# Designing an antibody against Mb1300c

The target is Mb1300c, a protein from Mycobacterium bovis. Its sequence here, possibly a single domain, is: ADVYGAIAYSGNGSWGRSWDYPTRAAAEATAVKSCGYSDCKVLTSFTACGAVAANDRAYQGGVGPTLAAAMKDALTKLGGGYIDTWACN

The binding site spans several strands, with neighbouring helices and loops. The binder is an antibody Fv that starts as: VH: EVQLVQSGAEVKKPGSSVKVSCKASGGTFNSKADSWVRQAPGQGLEWMGGIWYDIGKANYAQKFQGRVTITADESTSTAYMELSSLRSEDTAVYYCARGHGASNGIESWGQGTLVTVSS VL: NFMLTQPHSVSESPGKTVTISCTRSSGSIGDSAVYWYQQRPGSAPTTVIYRNTKRPSGVPDRFSGSIDSSSNSASLTISGLKTEDEADYYCQSGDHIMEMAVFGGGTKLTVL

Predicted complex (target, then binder):
Amino acid sequence: ADVYGAIAYSGNGSWGRSWDYPTRAAAEATAVKSCGYSDCKVLTSFTACGAVAANDRAYQGGVGPTLAAAMKDALTKLGGGYIDTWACN
Amino acid sequence: EVQLVQSGAEVKKPGSSVKVSCKASGGTFNSKADSWVRQAPGQGLEWMGGIWYDIGKANYAQKFQGRVTITADESTSTAYMELSSLRSEDTAVYYCARGHGASNGIESWGQGTLVTVSS
Amino acid sequence: NFMLTQPHSVSESPGKTVTISCTRSSGSIGDSAVYWYQQRPGSAPTTVIYRNTKRPSGVPDRFSGSIDSSSNSASLTISGLKTEDEADYYCQSGDHIMEMAVFGGGTKLTVL
């Protein structure tokens, strides 16, 4: 099925996520609303799985057809770090 | 500061069940998950399972699979842990714990609920 | 499916610095965030470090957390030790694939 999910982060480390939405826009809006701060922005928007990697300075989203792949994508893009949040449809 | 207030101590017989509640009170915080952690007398902390508020999904440590049920009522900021088929080795202090961010982190701890299982 | 190993006990004098290790048995310590909890006798645990290195409000800056990828471990460092720091300390991390939390066995800190 064509479903969408998203993860949004504030610079203060708060986050929101969404999954199983019929449109990308709805998934992203829900994640931002759940994140709950004016600076919340979408870090990953996905059709299967998404993850957010973090370190002391930054957050980085990733996507993949499995959770393991999304986590690897996020960590690779960040250049290391640890996985902070994830979601799958 | 958010405070987690748990239900009172219980004395139970082997083979029965116990249900411990945990209600958030005080200020507001952006908690995403609750965990339940127990501590037998003289022992360390043992994770039993947890629930993500945003998806309503519970996950359990293999040791407790089939005996523990964790639920939450987001509208009342209350989580519940029910442990069935109690044995004497289930005598422990049971803590609820709330966190945000990654699934494994804890920001706030409840005061603990002593459950004593004796015949 | 990994374990976190901590020393059973450590001791040190007031004013000195102690480091408590937390070694991950398989996979990388960096795959998930590490948290540290303090438990004084007769009390519930409290969080002293979250997300590897961060302190909750009210936790003194003499508490610090660090990660060492080469030894596959995390560390809690307490400088300027005070007698009130005497407690059990637990590290905790998680397995995101299995959706499980993993606690270390705990370390009893004695301040002599």

Heavy and light chain residues carry the prefixes H: and L:, target residues carry none, and numbering is sequential along each chain. Initially, the heavy chain meets strand residues W15 and R17 and loop residue W19. The light chain covers the strand from Y82 to W86 and helix residues L67 and M71.

All structures and outcomes here are computed predictions, untested by experiment. Each round changes the incumbent, the best design so far, and is judged against it.

## Round 1: H:I55M, L:D31V, L:I97L

When introduced together, H:I55M, L:D31V and L:I97L are predicted to improve binding. In CDR-H2, methionine keeps the W19 contact and also reaches R17. In CDR-L3, leucine adds A68 to L67. L:V31 retains the hydrogen bond to I83, which uses only backbone atoms. Broader nonpolar packing plausibly helps, though no single change can be credited. All three carry forward.

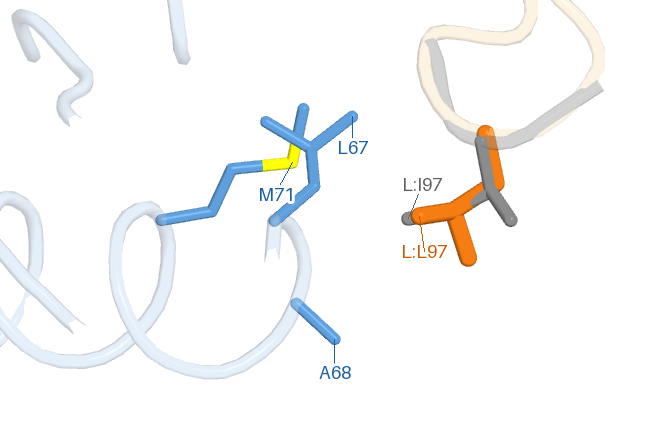
L:I97L near L67, A68 and M71, with the old side chain gray, the new one orange and target residues blue. Dashes in these pictures mark polar contacts in a single prediction; the text follows the consensus of the predictions, so the two can differ.

## Round 2: H:K32L, L:N52T

Given H:K32L and L:N52T, predicted binding stays level. Leucine cannot replace lysine's hydrogen bonds to the W15 and S34 backbones, but H:N30 picks up S34 and H:S31 meets W15, perhaps compensating. L:T52 rests against Y82 as asparagine does. The incumbent stays.

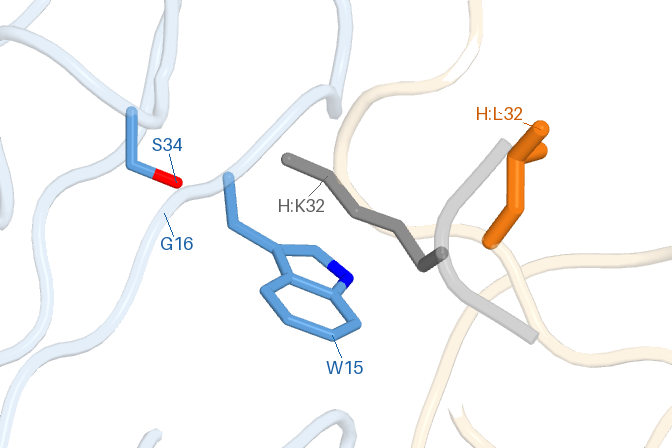
H:K32L beside W15, G16 and S34.

## Round 3: H:M55W, L:G30Y

Following H:M55W and L:G30Y, modelled affinity is maintained. Tryptophan covers the same R17 and W19 as methionine, while L:Y30 only grazes G81, Y82 and I83. The extra bulk finds little new surface, and neither change is kept.

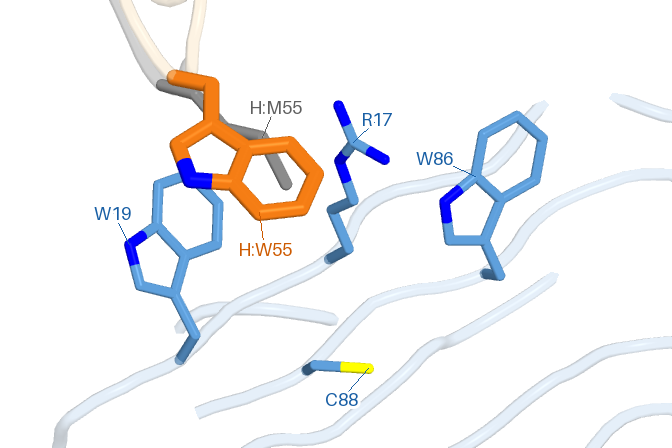
H:M55W with R17, W19 and W86.

## Round 4: L:V31M, L:R51S, L:E99Y

Once L:V31M, L:R51S and L:E99Y are made, binding is expected to decrease. Serine hydrogen-bonds to Y82 but gives up arginine's salt bridge with D84 and its hold on G13. H:W52 also leaves W15 and R17. These losses may outweigh the new contact between L:M31 and L75, while L:Y99 simply keeps W86. The incumbent stands.

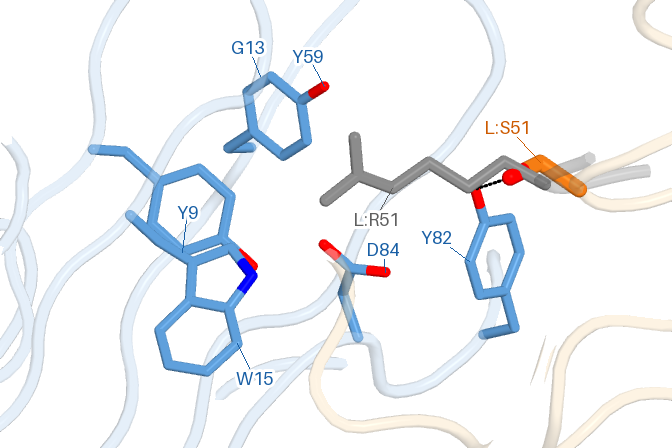
L:R51S among G13, Y82 and D84.

## Round 5: H:S103A, L:E99D

Should H:S103A and L:E99D be adopted, the target is predicted to be held more tightly. Alanine drops serine's faint contacts with D84 and W86. The shorter aspartate still lies against W86, and L:H96 gains a hydrogen bond to that residue. Trimming both side chains may let the loops settle around the tryptophan. Both changes join the incumbent.

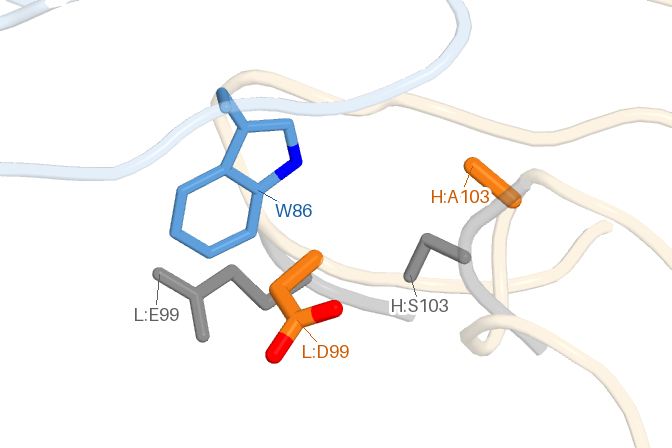
L:E99D and H:S103A around W86.

## Round 6: H:H100K, H:A102I

When introduced into CDR-H3, H:H100K and H:A102I have no clear effect on predicted binding. Lysine, like histidine, only brushes W15, and neither residue at H:102 makes lasting contact. Elsewhere, a new salt bridge from L:K54 to D56 may offset lost contacts with W86. The pair is set aside.

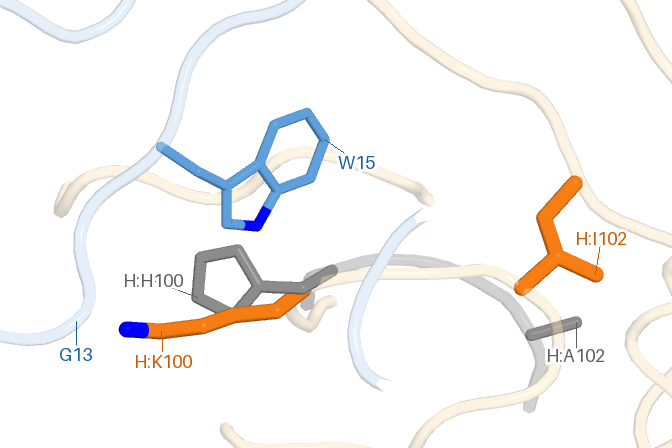
H:H100K and H:A102I with G13 and W15.

## Round 7: H:S31D, H:H100K, L:M98L

Computed binding, given H:S31D, H:H100K and L:M98L, holds steady. H:D31 and H:N30 take over contacts with W15 that H:K32 loses, apparently an even trade. H:K100 merely skims the surface, and L:98 remains unengaged. Nothing carries forward.

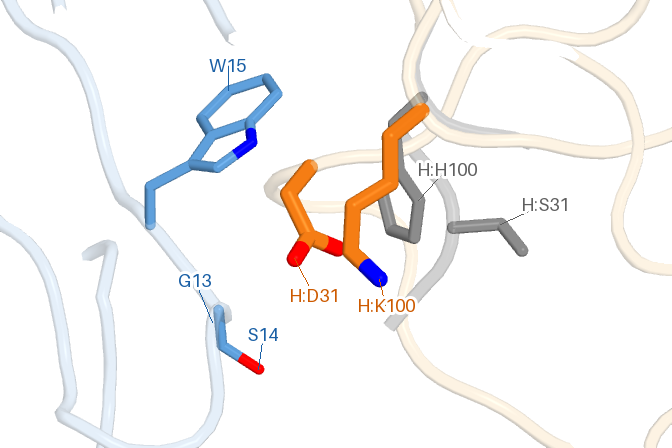
H:H100K and H:S31D near G13, S14 and W15.

## Round 8: L:V31L, L:H96F

Predicted affinity following L:V31L and L:H96F matches the incumbent's. Phenylalanine preserves histidine's packing against M71, I83 and W86, but its ring cannot make the hydrogen bonds to the last two. L:L31 reaches L75 on the helix, possibly making up the difference. Neither is retained.

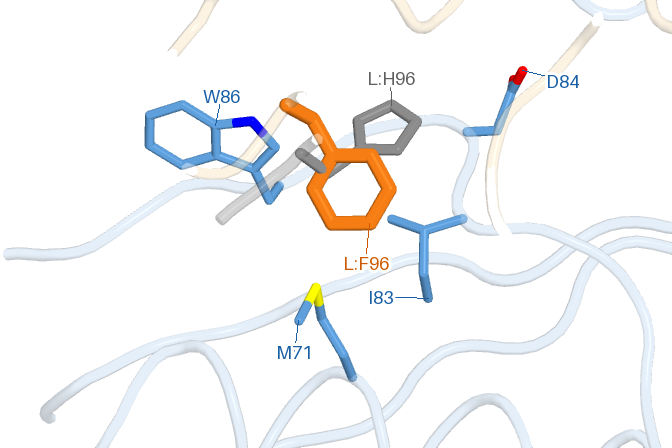
L:H96F against M71, I83 and W86.

## Round 9: H:W52A, L:S28D, L:V31I

Once H:W52A, L:S28D and L:V31I are in place, binding is expected to stay level. Alanine surrenders tryptophan's packing with W15, R17 and W86, but H:H100 moves against W15 and H:D54 against R17. L:I31 adds L75, and L:D28 finds no stable partner. The large ring thus seems dispensable, though the incumbent remains.

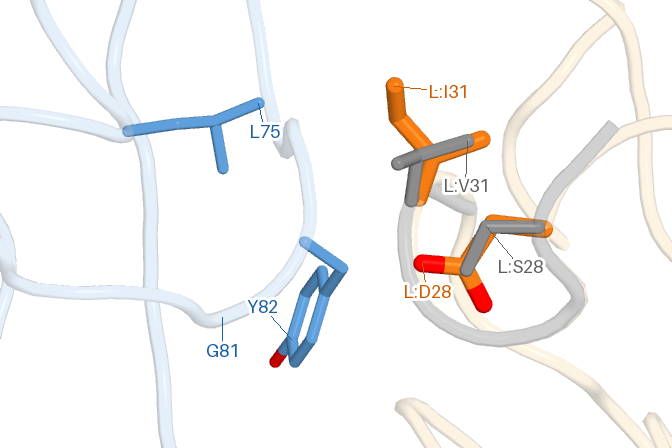
L:V31I and L:S28D with L75, G81 and Y82.

## Round 10: H:Y53L, H:H100K, H:E107R

Should H:Y53L, H:H100K and H:E107R be adopted, the modelled grip on the target weakens. Lysine now lies against W15 and bonds to the G13 backbone, while H:53 and H:107 lack firm target contacts before and after. Elsewhere, packing of H:W52 with W86 and of L:R51 with Y82 disappears. The contacts do not clearly explain the decline, and the set is dropped.

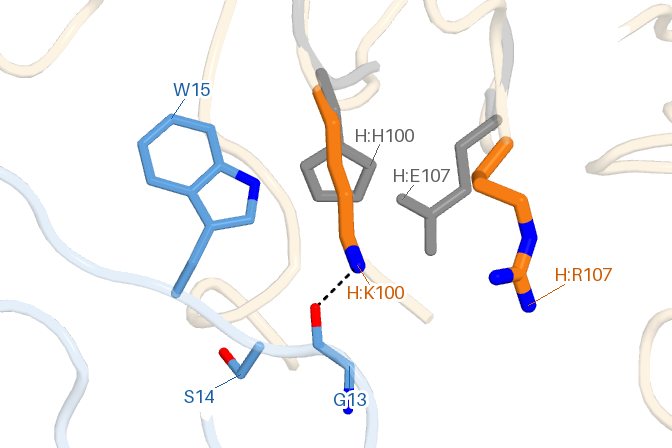
H:H100K and H:E107R with G13, S14 and W15.

## Round 11: H:W52A, H:H100K, H:A102I

When combined, H:W52A, H:H100K and H:A102I improve predicted binding. Where histidine only brushes W15, lysine packs against W15, D84 and T85 and takes over the D84 salt bridge from L:R51. H:A52 just grazes R17, and H:I102 makes no lasting contact.

This variant differs from that of round 6 only by H:W52A, which brings no gain in the combination of round 9. Its value therefore depends on context: removing the ring probably gives the lysine room to settle. All three changes enter the incumbent.

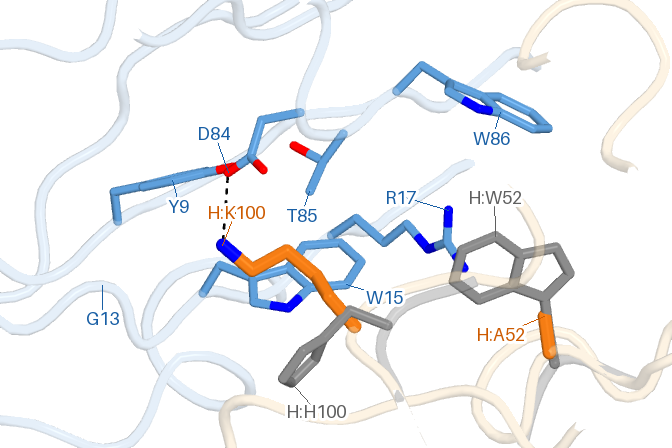
H:H100K and H:W52A among W15, R17, D84 and T85.

## Round 12: L:G30W, L:R51D, L:D99M

Given L:G30W, L:R51D and L:D99M, modelled binding stays level. L:D51 exchanges a hydrogen bond to Y82 for packing and puts a negative charge near D84, a repulsion that H:K100 may soften. L:W30 hardly engages G81 and Y82, and L:M99 keeps W86. The incumbent is unchanged.

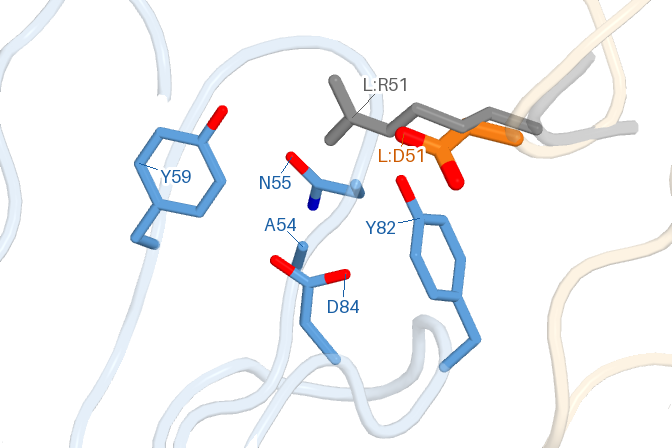
L:R51D near Y59, Y82 and D84.

## Round 13: H:F29S, H:M55I, L:D99E

Following H:F29S, H:M55I and L:D99E, predicted affinity decreases. Serine loses phenylalanine's contact with G36. The other changes restore starting residues: isoleucine still meets R17 and W19, and glutamate even adds a hydrogen bond to W86. Meanwhile H:K100 leaves D84 and T85. Undoing parts of two earlier gains may matter, but the cause is not isolated. The set is discarded.

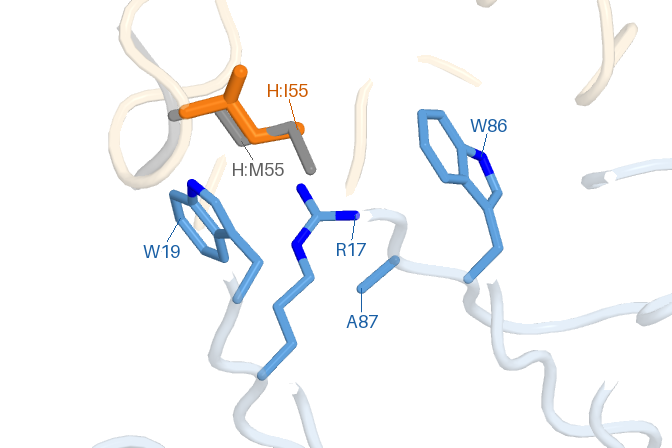
H:M55I beside R17 and W19.

## Round 14: H:F29L, H:K32D, L:H96M

Once H:F29L, H:K32D and L:H96M are made, binding is expected to decrease slightly. H:L29 loses G36, H:D32 loses W15, and L:M96 gives up packing with W86 and the bond to I83, though its backbone bonds to W86. The cost may be cushioned as H:S31 meets W15 and L:R51 replaces H:K100 at D84. The incumbent stays.

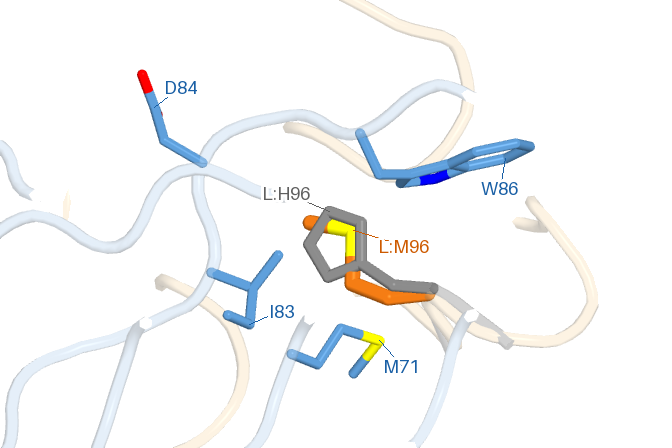
L:H96M with M71, I83 and W86.

## Round 15: H:M55L, L:R51I, L:H96T

Should H:M55L, L:R51I and L:H96T be adopted, the target is predicted to be held more weakly. Threonine keeps M71 and W86 but loses I83, probably because it is too short. L:I51 touches Y82 without arginine's hydrogen bond, while H:L55 retains R17 and W19. L:L97 also loses M71 and L:D99 loses W86, suggesting that CDR-L3 loosens. None is kept.

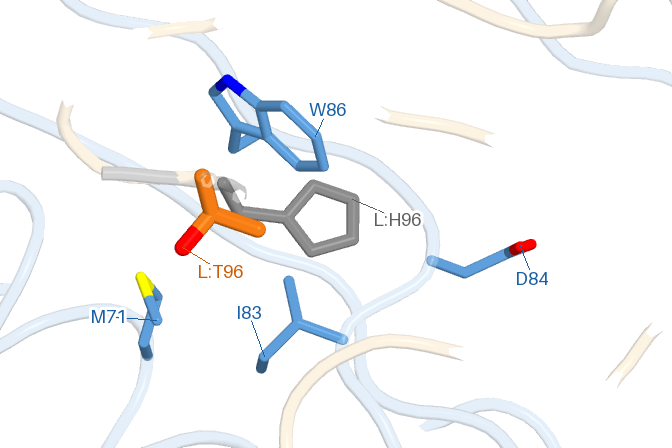
L:H96T near M71, I83 and W86.

## Round 16: H:F29S, L:G30S

When introduced, H:F29S and L:G30S leave predicted binding about the same. The G36 contact goes, and L:S30 only skirts G81 and Y82. H:K100 again leaves D84 and T85, but L:R51 resumes the salt bridge. This tolerance suggests that H:F29S alone does not account for round 13. The incumbent stands.

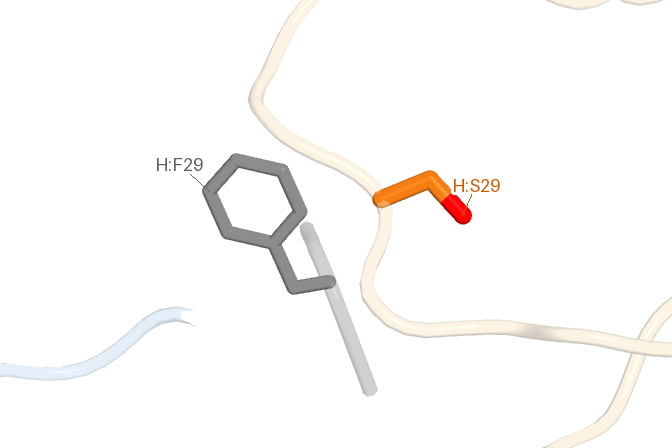
H:F29S, with the old binder laid onto the new pose and no target residue close enough to draw.

## Round 17: H:F29T, L:V31T, L:H96L

Computed binding, given H:F29T, L:V31T and L:H96L, stays level. Leucine covers M71, I83 and W86 without histidine's hydrogen bond, and L:T31 preserves the backbone bond to I83. H:T29 loses G36 and H:K100 loses D84 and T85, perhaps balanced by new bonds from H:N30 to the W15, S34 and C35 backbones. These changes are not taken up.

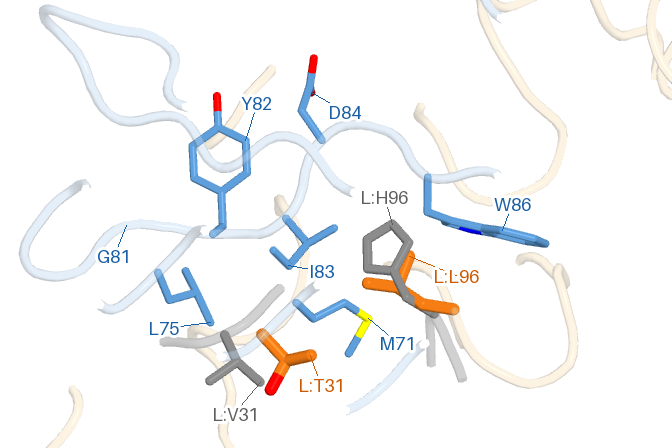
L:H96L and L:V31T with M71, L75, I83 and W86.

## The final design

The best design comes from round 11 and is predicted to bind far better than the start. It carries H:W52A, H:I55M, H:H100K, H:A102I, H:S103A, L:D31V, L:I97L and L:E99D.

Its sequence is: VH: EVQLVQSGAEVKKPGSSVKVSCKASGGTFNSKADSWVRQAPGQGLEWMGGIAYDMGKANYAQKFQGRVTITADESTSTAYMELSSLRSEDTAVYYCARGKGIANGIESWGQGTLVTVSS VL: NFMLTQPHSVSESPGKTVTISCTRSSGSIGVSAVYWYQQRPGSAPTTVIYRNTKRPSGVPDRFSGSIDSSSNSASLTISGLKTEDEADYYCQSGDHLMDMAVFGGGTKLTVL

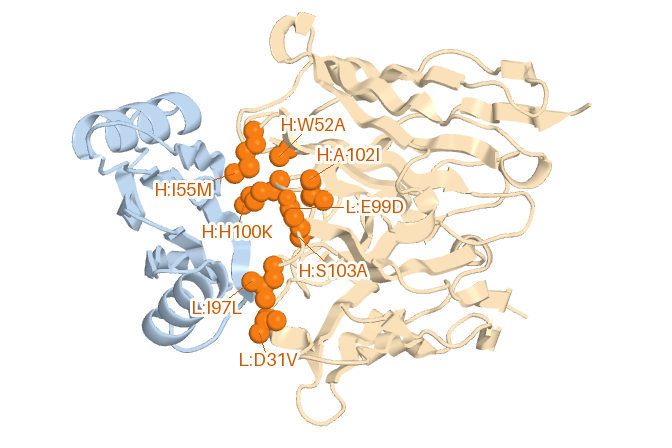
The final complex, with the target pale blue, the binder pale orange and side chains that differ from the start as orange spheres.

## What this target wants

Because changes come in groups, these preferences are inferences. Around I83 and the adjacent helix, the predictions favor broad nonpolar coverage: leucine at L:97 against L67, A68 and M71, and a side chain at L:96 that spans M71, I83 and W86. Histidine, phenylalanine and leucine all manage this, whereas threonine and methionine cover less and appear in poorer designs. L:31 bonds to I83 through its backbone and accepts varied side chains.

At D84, the predictions favor a positive partner, with H:K100 doing best when H:52 is small and L:R51 able to stand in. That lysine's salt bridge can nevertheless be lost without cost when other contacts form. CDR-H1 holds the W15 backbone through H:K32 or H:N30, while acidic H:D54 and flexible H:M55 suit R17 and W19. Beside W86, short aspartate at L:99 with alanine at H:103 is favored.

The predictions give no reward for bulk at L:30. They also discourage combinations that strip several contacts at once, particularly those replacing L:R51 while it supplies the D84 salt bridge or shortening L:96 until it misses I83.